User: The target is the ribosomal protein S18 acetylase RimI from Hyphomicrobiales: MSAVVIDIRYAEHSDATAIADVHERSWSEAYAGILPAVALRQMVARHGPRHWVEVIGRRRNVLVLEVGGVIAGYATFGVARQRSHARTAEIYELYLLPEYQGIGGGRLLFEETCRTLKERGFTRLIVRALTENARALEFYERRGGEIRSMAQTLFGERRMPVAVFSFKL

The starting binder is a nanobody: QLQLVESGGGLVQAGGSMRLSCAASGFSDSDQFGWHRQAPGKQRELVAQIRGGSSDYDDSVKGRFTISRDNTKNTVYLQMNSLKVEDTAVYYCAALKKEGSNYVLWWGQGTQVTVSS

A model of the two together, with the target as the first chain:
């Protein structure tokens, strides 16, 4: 029997390459068969380590899930992009390496992100999930999210339909 | 004493059934349990998970495998039906438990399942 400690912390610049790997591997698994292969490759190429160095910056808007010293997941978050109220936050991305899914890491990462946003004074959270991504829809429903609207988002040049989940913080 | 001990693995013909057991001493009803598997040359992957009576399955095993927990015996089961050669792997029991302010992921030693054609 072995044990591994799970830590959820703010990302640091030194994490950029590991986060890029999580992005590439999680997106390749989640969106194969949903996005055209060319569009998927272009999205992954734009989210390399240099991108993550820029995102991690000073704003402290990226959390990582560290499992036994391995960066196994990350979440990006901030102010809602199409907000109508000042106290609404958004999780922009929440992804885990495939081999770390299903052990509760996603739930822990989501819960810690919500705690962080609540401490910053946000009262609502939205998350956009592709309507074709059944796993994500199920995940956010299980977290108590309610679908309040349907919208579209861009993946490269394509507009894709999304469900907009809402959570009270 | 915390324990995760798998048993019930072995050799089985394709189309057959097998039940894996995980003795999960020292864990509580609120802890999350899962079965993972690792085939030769592949990464370890989720098979099924259970928390508080709610269960989830990988698409490749839905309708064929069932995860369950017997709280009176502190045992987690994986019932595997309609087994296929591609189900051949080492199967690991896993538990996610809050210990103090941290979460700890516990792994069993694994049990081999071999499905022959």
């Amino acid at each position: 029997m072995s044990a591994v400690v799970i830590d959820i912390r703010y990302a640091e610049h030194s994490d950029a390459t590991a986060i890029a790997d999580v992005h590439e591997r999680s997106w390749s698994e989640a969106y194969a068969g949903i996005l055209p292969a060319v569009a998927l490759r272009q999205m992954v190429a734009r989210h390399g380590p240099r991108h993550w160095v820029e995102v991690i910056g000073r704003r402290r808007n990226v959390l990582v899930l560290e499992v036994g010293g391995v960066i196994a997941g990350y979440a990006t978050f901030g102010v809602a992009r199409q907000r109508s109220h000042a106290r609404t936050a958004e999780i922009y991305e929440l992804y885990l390496l495939p081999e770390y899914q299903g052990i509760g890491g996603g739930r822990l990462l989501f819960e810690e992100t919500c705690r962080t946003l609540k401490e910053r004074g946000f009262t609502r959270l939205i998350v956009r999930a592709l309507t074709e991504n059944a796993r994500a829809l199920e995940f956010y429903e299980r977290r108590g999210g309610e679908i309040r609207s349907m919208a579209q988002t861009l993946f490269g040049e394509r507009r894709m339909p999304v469900a907009v989940f809402s959570f009270k913080l | 004493q915390l324990q995760l001990v798998e048993s019930g693995g072995g050799l089985v013909q394709a189309g057959g059934s097998m039940r894996l057991s995980c003795a999960a001493s020292g864990f509580s009803d609120s802890d999350q349990f899962g079965w993972h598997r690792q085939a030769p040359g592949k990464q370890r992957e989720l098979v099924a998970q259970i928390r508080g009576g709610s269960s989830d399955y990988d698409d490749s095993v839905k309708g064929r495998f069932t995860i369950s927990r017997d709280n009176t015996k502190n045992t987690v089961y994986l019932q595997m039906n309609s087994l296929k050669v591609e189900d051949t792997a080492v199967y690991y029991c896993a538990a996610l438990k809050k210990e103090g302010s941290n979460y700890v992921l516990w792994w069993g030693q694994g049990t081999q399942v071999t499905v022959s054609s």

Where do they meet?

Expert: The binder's CDR3 runs along the target's N-terminal strand, with backbone hydrogen bonds from binder Tyr103, Leu105 and Trp107 to target Ile6, Val4 and Ser2. The site also includes the target's Gly102 to Gly104 loop and its helical residues Arg107, Leu108 and Arg142. Every structure and effect on binding here comes from computation, not experiment.

User: The starting design is the first reference. Its Ala94, in CDR3, has no steady target contact. Does A94L make it a better binder?

Expert: No, it's predicted to be about the same. Leucine finds no lasting partner either, and added contacts from binder Leu105 and Trp107 to the target strand bring no clear benefit. Ala94 stays.

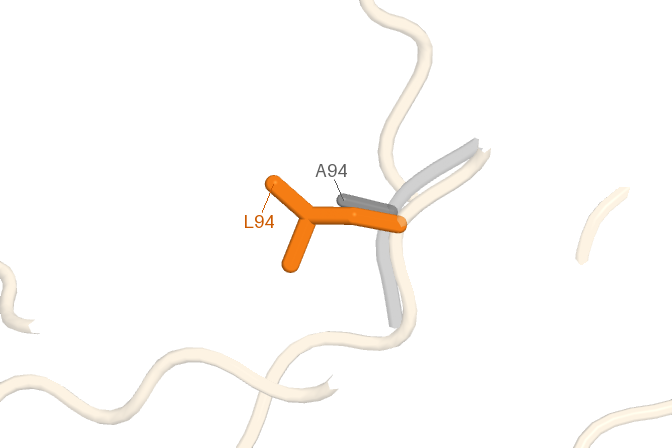
A94L, with the old binder overlaid on the new pose, the old side chain gray and the new orange; target residues, blue in close-ups, are too distant to appear. In every panel, a dashed line is a polar contact in that particular model; the description keeps to bonds found in a majority of the models.

User: Binder Tyr103 pairs its backbone with target Ile6 and rests against Leu108. What's the binding verdict on Y103V?

Expert: Unfavorable: much weaker predicted binding, so Tyr103 stays. The variant cannot be placed reliably. Valine has the same backbone groups, which suggests that the large aromatic side chain matters.

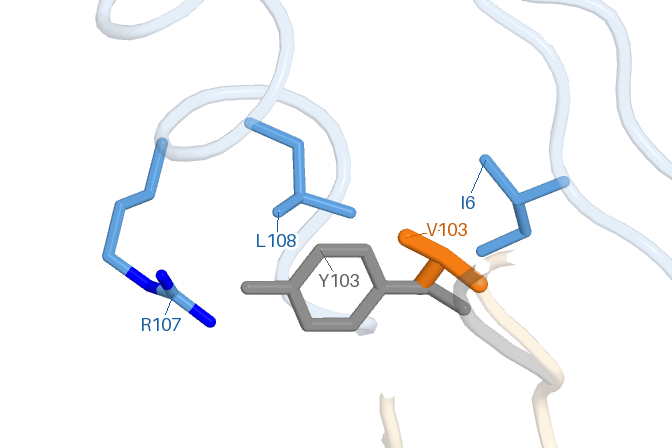
Y103V beside target Ile6, Arg107 and Leu108.

User: Binder Arg51, in CDR2, lies against target Arg107, positive beside positive. Sort R51Y into one of three bins: stronger binder, weaker binder, or no change.

Expert: No change, as modelled. Tyrosine keeps the Arg107 contact and hydrogen bonds to target Arg143. The contacts don't explain why removing the like charge gains nothing in this round. The reference stands.

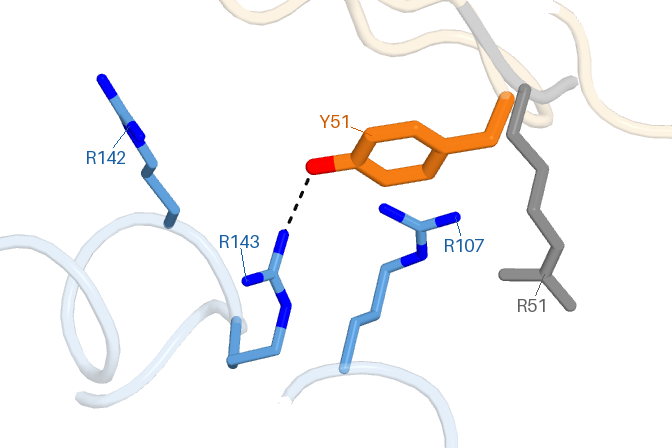
R51Y with target Arg107, Arg142 and Arg143, the old binder overlaid on the new pose.

User: Binder Leu96, in CDR3, nestles against target Gly104 and Leu108. Is binding preserved in the L96R variant?

Expert: No, it's predicted to fall sharply, and no dependable pose emerges. Arginine probably suffers from bringing a charge into a nonpolar patch near target Arg107. Leu96 stays.

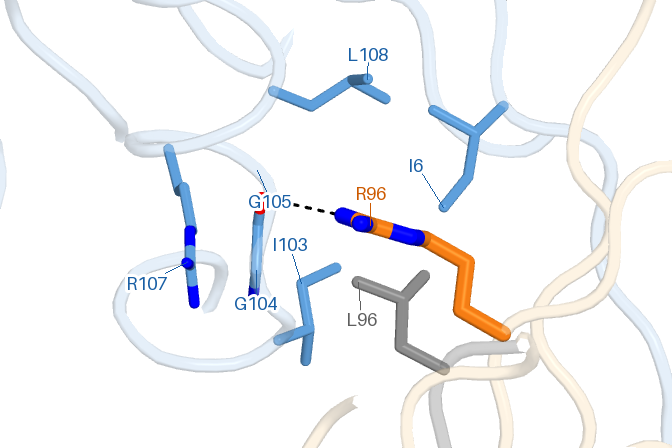
L96R among target Ile6, Ile103, Gly104, Gly105, Arg107 and Leu108.

User: Binder Val104, in CDR3, touches target Ala3. Does V104M make this a better binder?

Expert: No, a worse one by prediction. Methionine reaches target Ala3, Val4 and Val5, but wider contact doesn't help. Valine's branched shape may better support the extended backbone here, and it is kept.

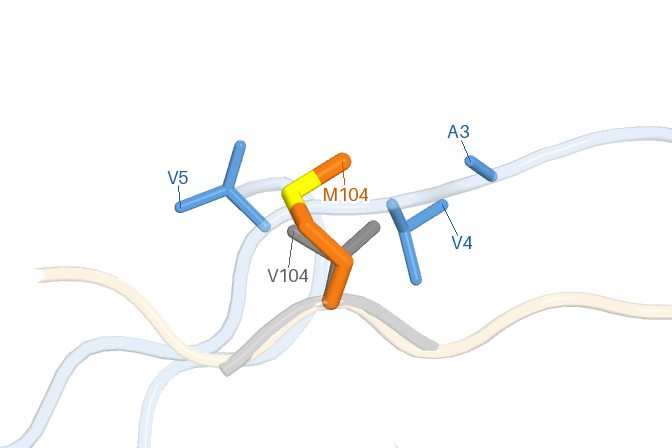
V104M along target Ala3, Val4 and Val5.

User: Binder Asn102, also in CDR3, only grazes target Val5 and Ile6. What's the verdict on N102L?

Expert: Favorable: stronger predicted binding. Leucine settles against target Val5 and Asp7, probably covering the nonpolar valine better than a polar amide can. The N102L variant becomes the reference.

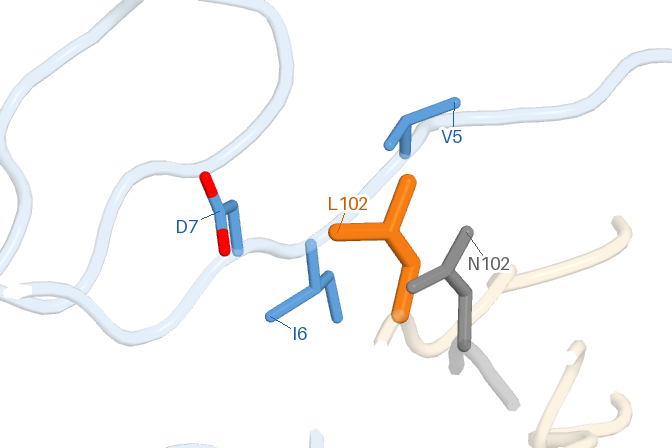
N102L along target Val5, Ile6 and Asp7.

User: Binder Gln32, in CDR1, hydrogen bonds to target Arg107. Which bin takes Q32V: stronger, weaker, or no change?

Expert: A far weaker binder in the prediction, with no trustworthy placement. Valine is shorter and its side chain cannot hydrogen bond, a likely cause of the loss. Gln32 stays.

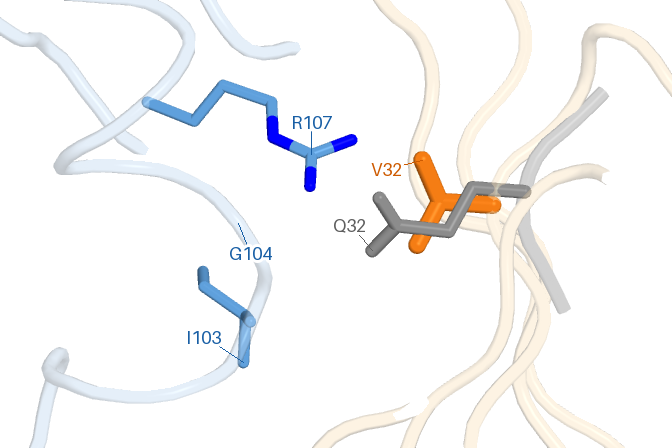
Q32V near target Ile103, Gly104 and Arg107.

User: In this reference, binder Val104 just brushes target Ala3 and Val4. Is binding preserved with V104S?

Expert: No, computed binding is greatly reduced, and the pose is uncertain. Such light contacts hardly explain that. Serine, like methionine, lacks valine's strand-favoring branch, so this position may help shape CDR3. Val104 stays.

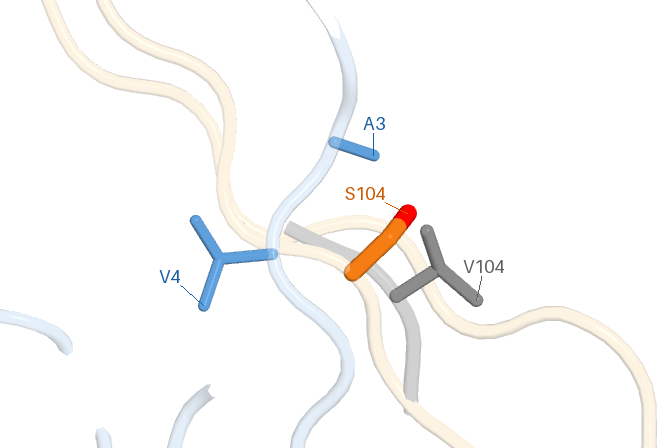
V104S beside target Ala3 and Val4.

User: With Leu102 in place, binder Arg51 still lies against target Arg107 and also forms a salt bridge with Glu111. Does R51Y make this version a better binder?

Expert: Yes, it's predicted to. Tyrosine again meets target Arg107 and hydrogen bonds to Arg143. Binder His36 and Leu46 gain hydrogen bonds to the target's Gly102 backbone, and binder Gln49 gains one to Arg107. The binder loses Leu46's packing against Gly102, Leu105's against Ile103, and Asp56's salt bridge to Arg142.

Relief of charge repulsion may help, but the same change was neutral earlier, so its value seems to depend on how the surrounding interface settles. The reference now carries R51Y/N102L.

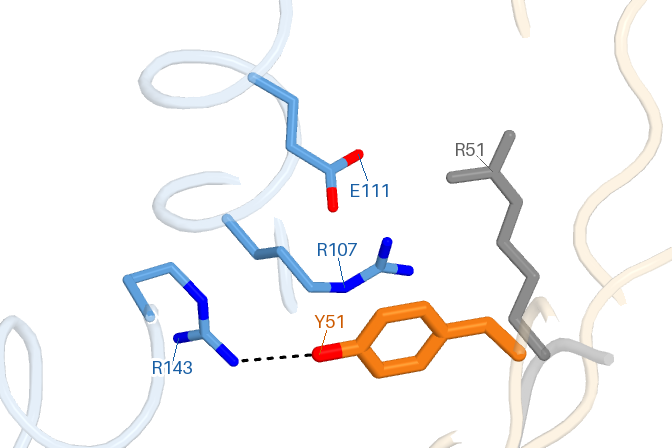
R51Y with target Arg107, Glu111 and Arg143, the old binder overlaid on the new pose.

User: Binder Trp106, in CDR3, covers target Met1 and Ala3. What's the binding verdict on W106I?

Expert: Unfavorable: weaker modelled binding. Isoleucine reaches only Met1, and binder Leu4 loses its own contact with that residue. The broad indole ring probably spans the target's N-terminus better, so Trp106 stays.

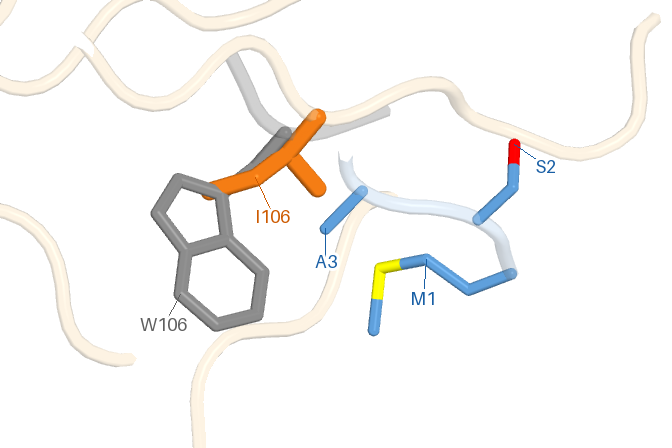
W106I beside target Met1, Ser2 and Ala3.

User: Binder Asp56, in CDR2, now forms a salt bridge with target Arg143. Sort D56M: stronger binder, weaker binder, or no change.

Expert: Stronger binder, as computed. Methionine gives up the salt bridge and only skims target Arg142, so its own contacts don't explain the gain.

The benefit may come from a shift around the target loop. Binder Gln32 and Gln49 gain hydrogen bonds to the backbones of target Ile103 and Gly102, respectively. Binder Leu46 trades its hydrogen bond to Gly102 for packing, His36 loses its bond there, and Gln43 leaves target Glu99. The reference becomes R51Y/D56M/N102L.

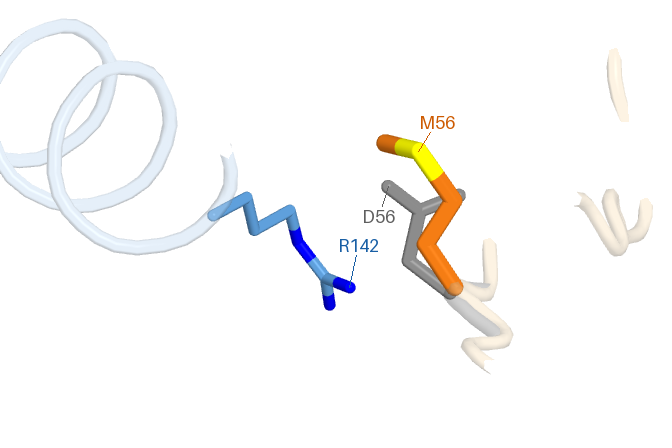
D56M with target Arg142, the old binder overlaid on the new pose.

User: Binder Leu102 sits against target Val5 and Asp7. Is binding preserved in the L102Y variant?

Expert: Yes, essentially preserved in the prediction. Tyrosine keeps Val5 but loses Asp7, suggesting that covering the valine is what counts. The reference keeps Leu102.

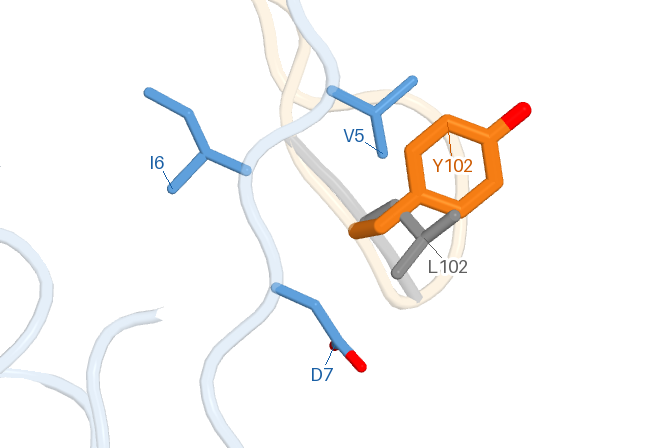
L102Y along target Val5, Ile6 and Asp7.

User: Binder Tyr51 now both leans on target Arg107 and hydrogen bonds to it. Does Y51R make a better binder?

Expert: No, a worse one is predicted. Arginine keeps the contact but loses the hydrogen bond and puts like charges together again, which probably accounts for the cost in this setting. Tyr51 stays.

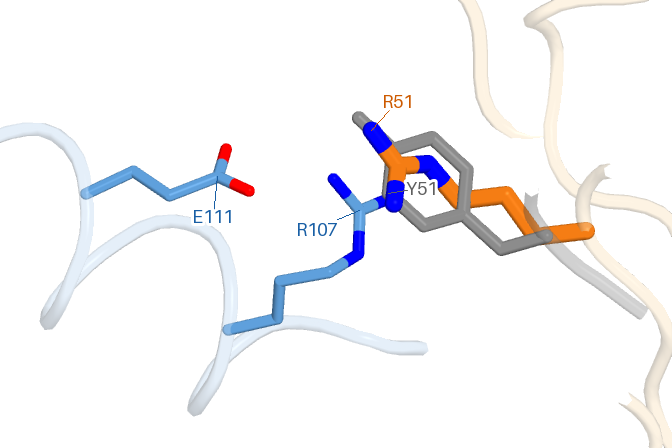
Y51R near target Arg107 and Glu111.

User: Binder Leu96 still contacts target Gly104 and Leu108. What's the verdict on L96E?

Expert: Unfavorable: much weaker predicted binding, although glutamate forms a salt bridge with target Arg107 and still touches Leu108. The Gly104 contact goes, as do hydrogen bonds from binder Gln32 and Gln49 to the target loop and from Tyr51 to Arg107. New links from binder His36 to target Gly102, and from binder Met56 and Tyr57 to target Arg142, don't compensate.

Both charges fare badly here, so the patch likely needs a nonpolar side chain. Leu96 stays.

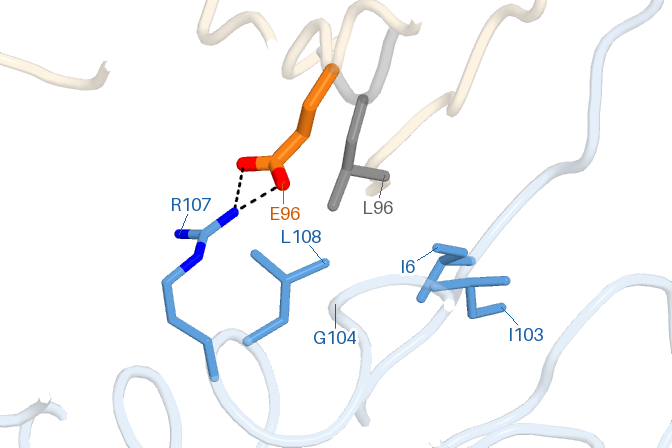
L96E among target Ile6, Ile103, Gly104, Arg107 and Leu108.

User: Binder Tyr51 has its packing and hydrogen bond with target Arg107 in the reference. Sort Y51N: stronger, weaker, or no change.

Expert: A much weaker binder, as modelled. Asparagine scarcely reaches Arg107. Binder Gln32 and Gln49 lose their bonds to the target loop, and Ser55 its bond to target Arg142. Binder His36 and Met56 gain contacts with target Gly102 and Arg142, while binder Asp59 nears the like-charged target Glu138.

Removing the positive charge is apparently not enough, and the side chain probably also needs the size to lie against Arg107. Tyr51 stays.

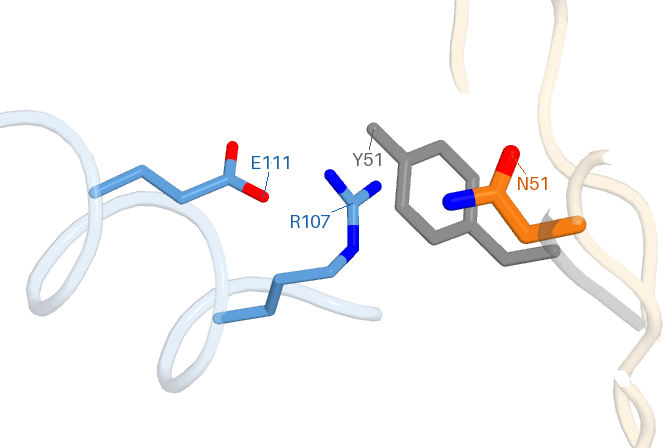
Y51N near target Arg107 and Glu111.

User: Which design is best overall?

Expert: R51Y/D56M/N102L, which has a confidently modelled interface and is predicted to bind far better than the start: QLQLVESGGGLVQAGGSMRLSCAASGFSDSDQFGWHRQAPGKQRELVAQIYGGSSMYDDSVKGRFTISRDNTKNTVYLQMNSLKVEDTAVYYCAALKKEGSLYVLWWGQGTQVTVSS

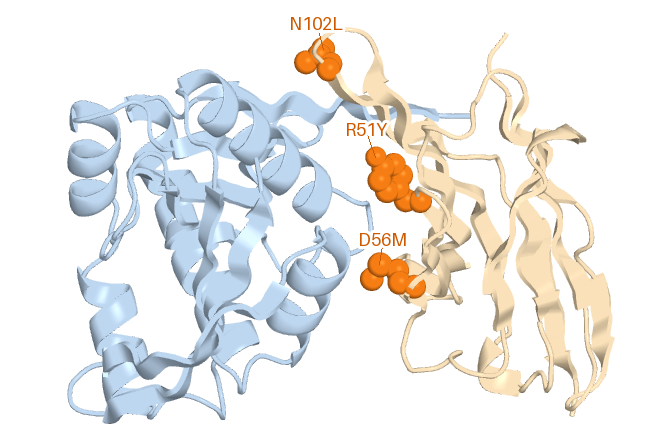
The final complex, with the target pale blue, the binder pale orange and the side chains changed by R51Y/D56M/N102L as orange spheres.

User: What does this target want from a binder?

Expert: The predictions favor an extended CDR3 whose backbone pairs with the target's N-terminal strand through binder Tyr103, Leu105 and the adjoining Trp107. Along that stretch of the binder, they favor leucine or tyrosine at 102 over target Val5, tyrosine at 103, valine at 104 and tryptophan at 106. In the final model, Tyr103 contacts target Ile6, Ile8 and Leu108 and hydrogen bonds to Glu112.

Around target Arg107 and the neighboring loop, they favor a binder with nonpolar Leu96, hydrogen-bonding Gln32 and, once Leu102 is present, Tyr51. Methionine is preferred to aspartate at binder position 56, perhaps indirectly.

They disfavor either charge at binder position 96, methionine or serine at 104, a return to arginine at 51, and the smaller replacements tried at 32, 51, 103 and 106, which give up reach or hydrogen bonding.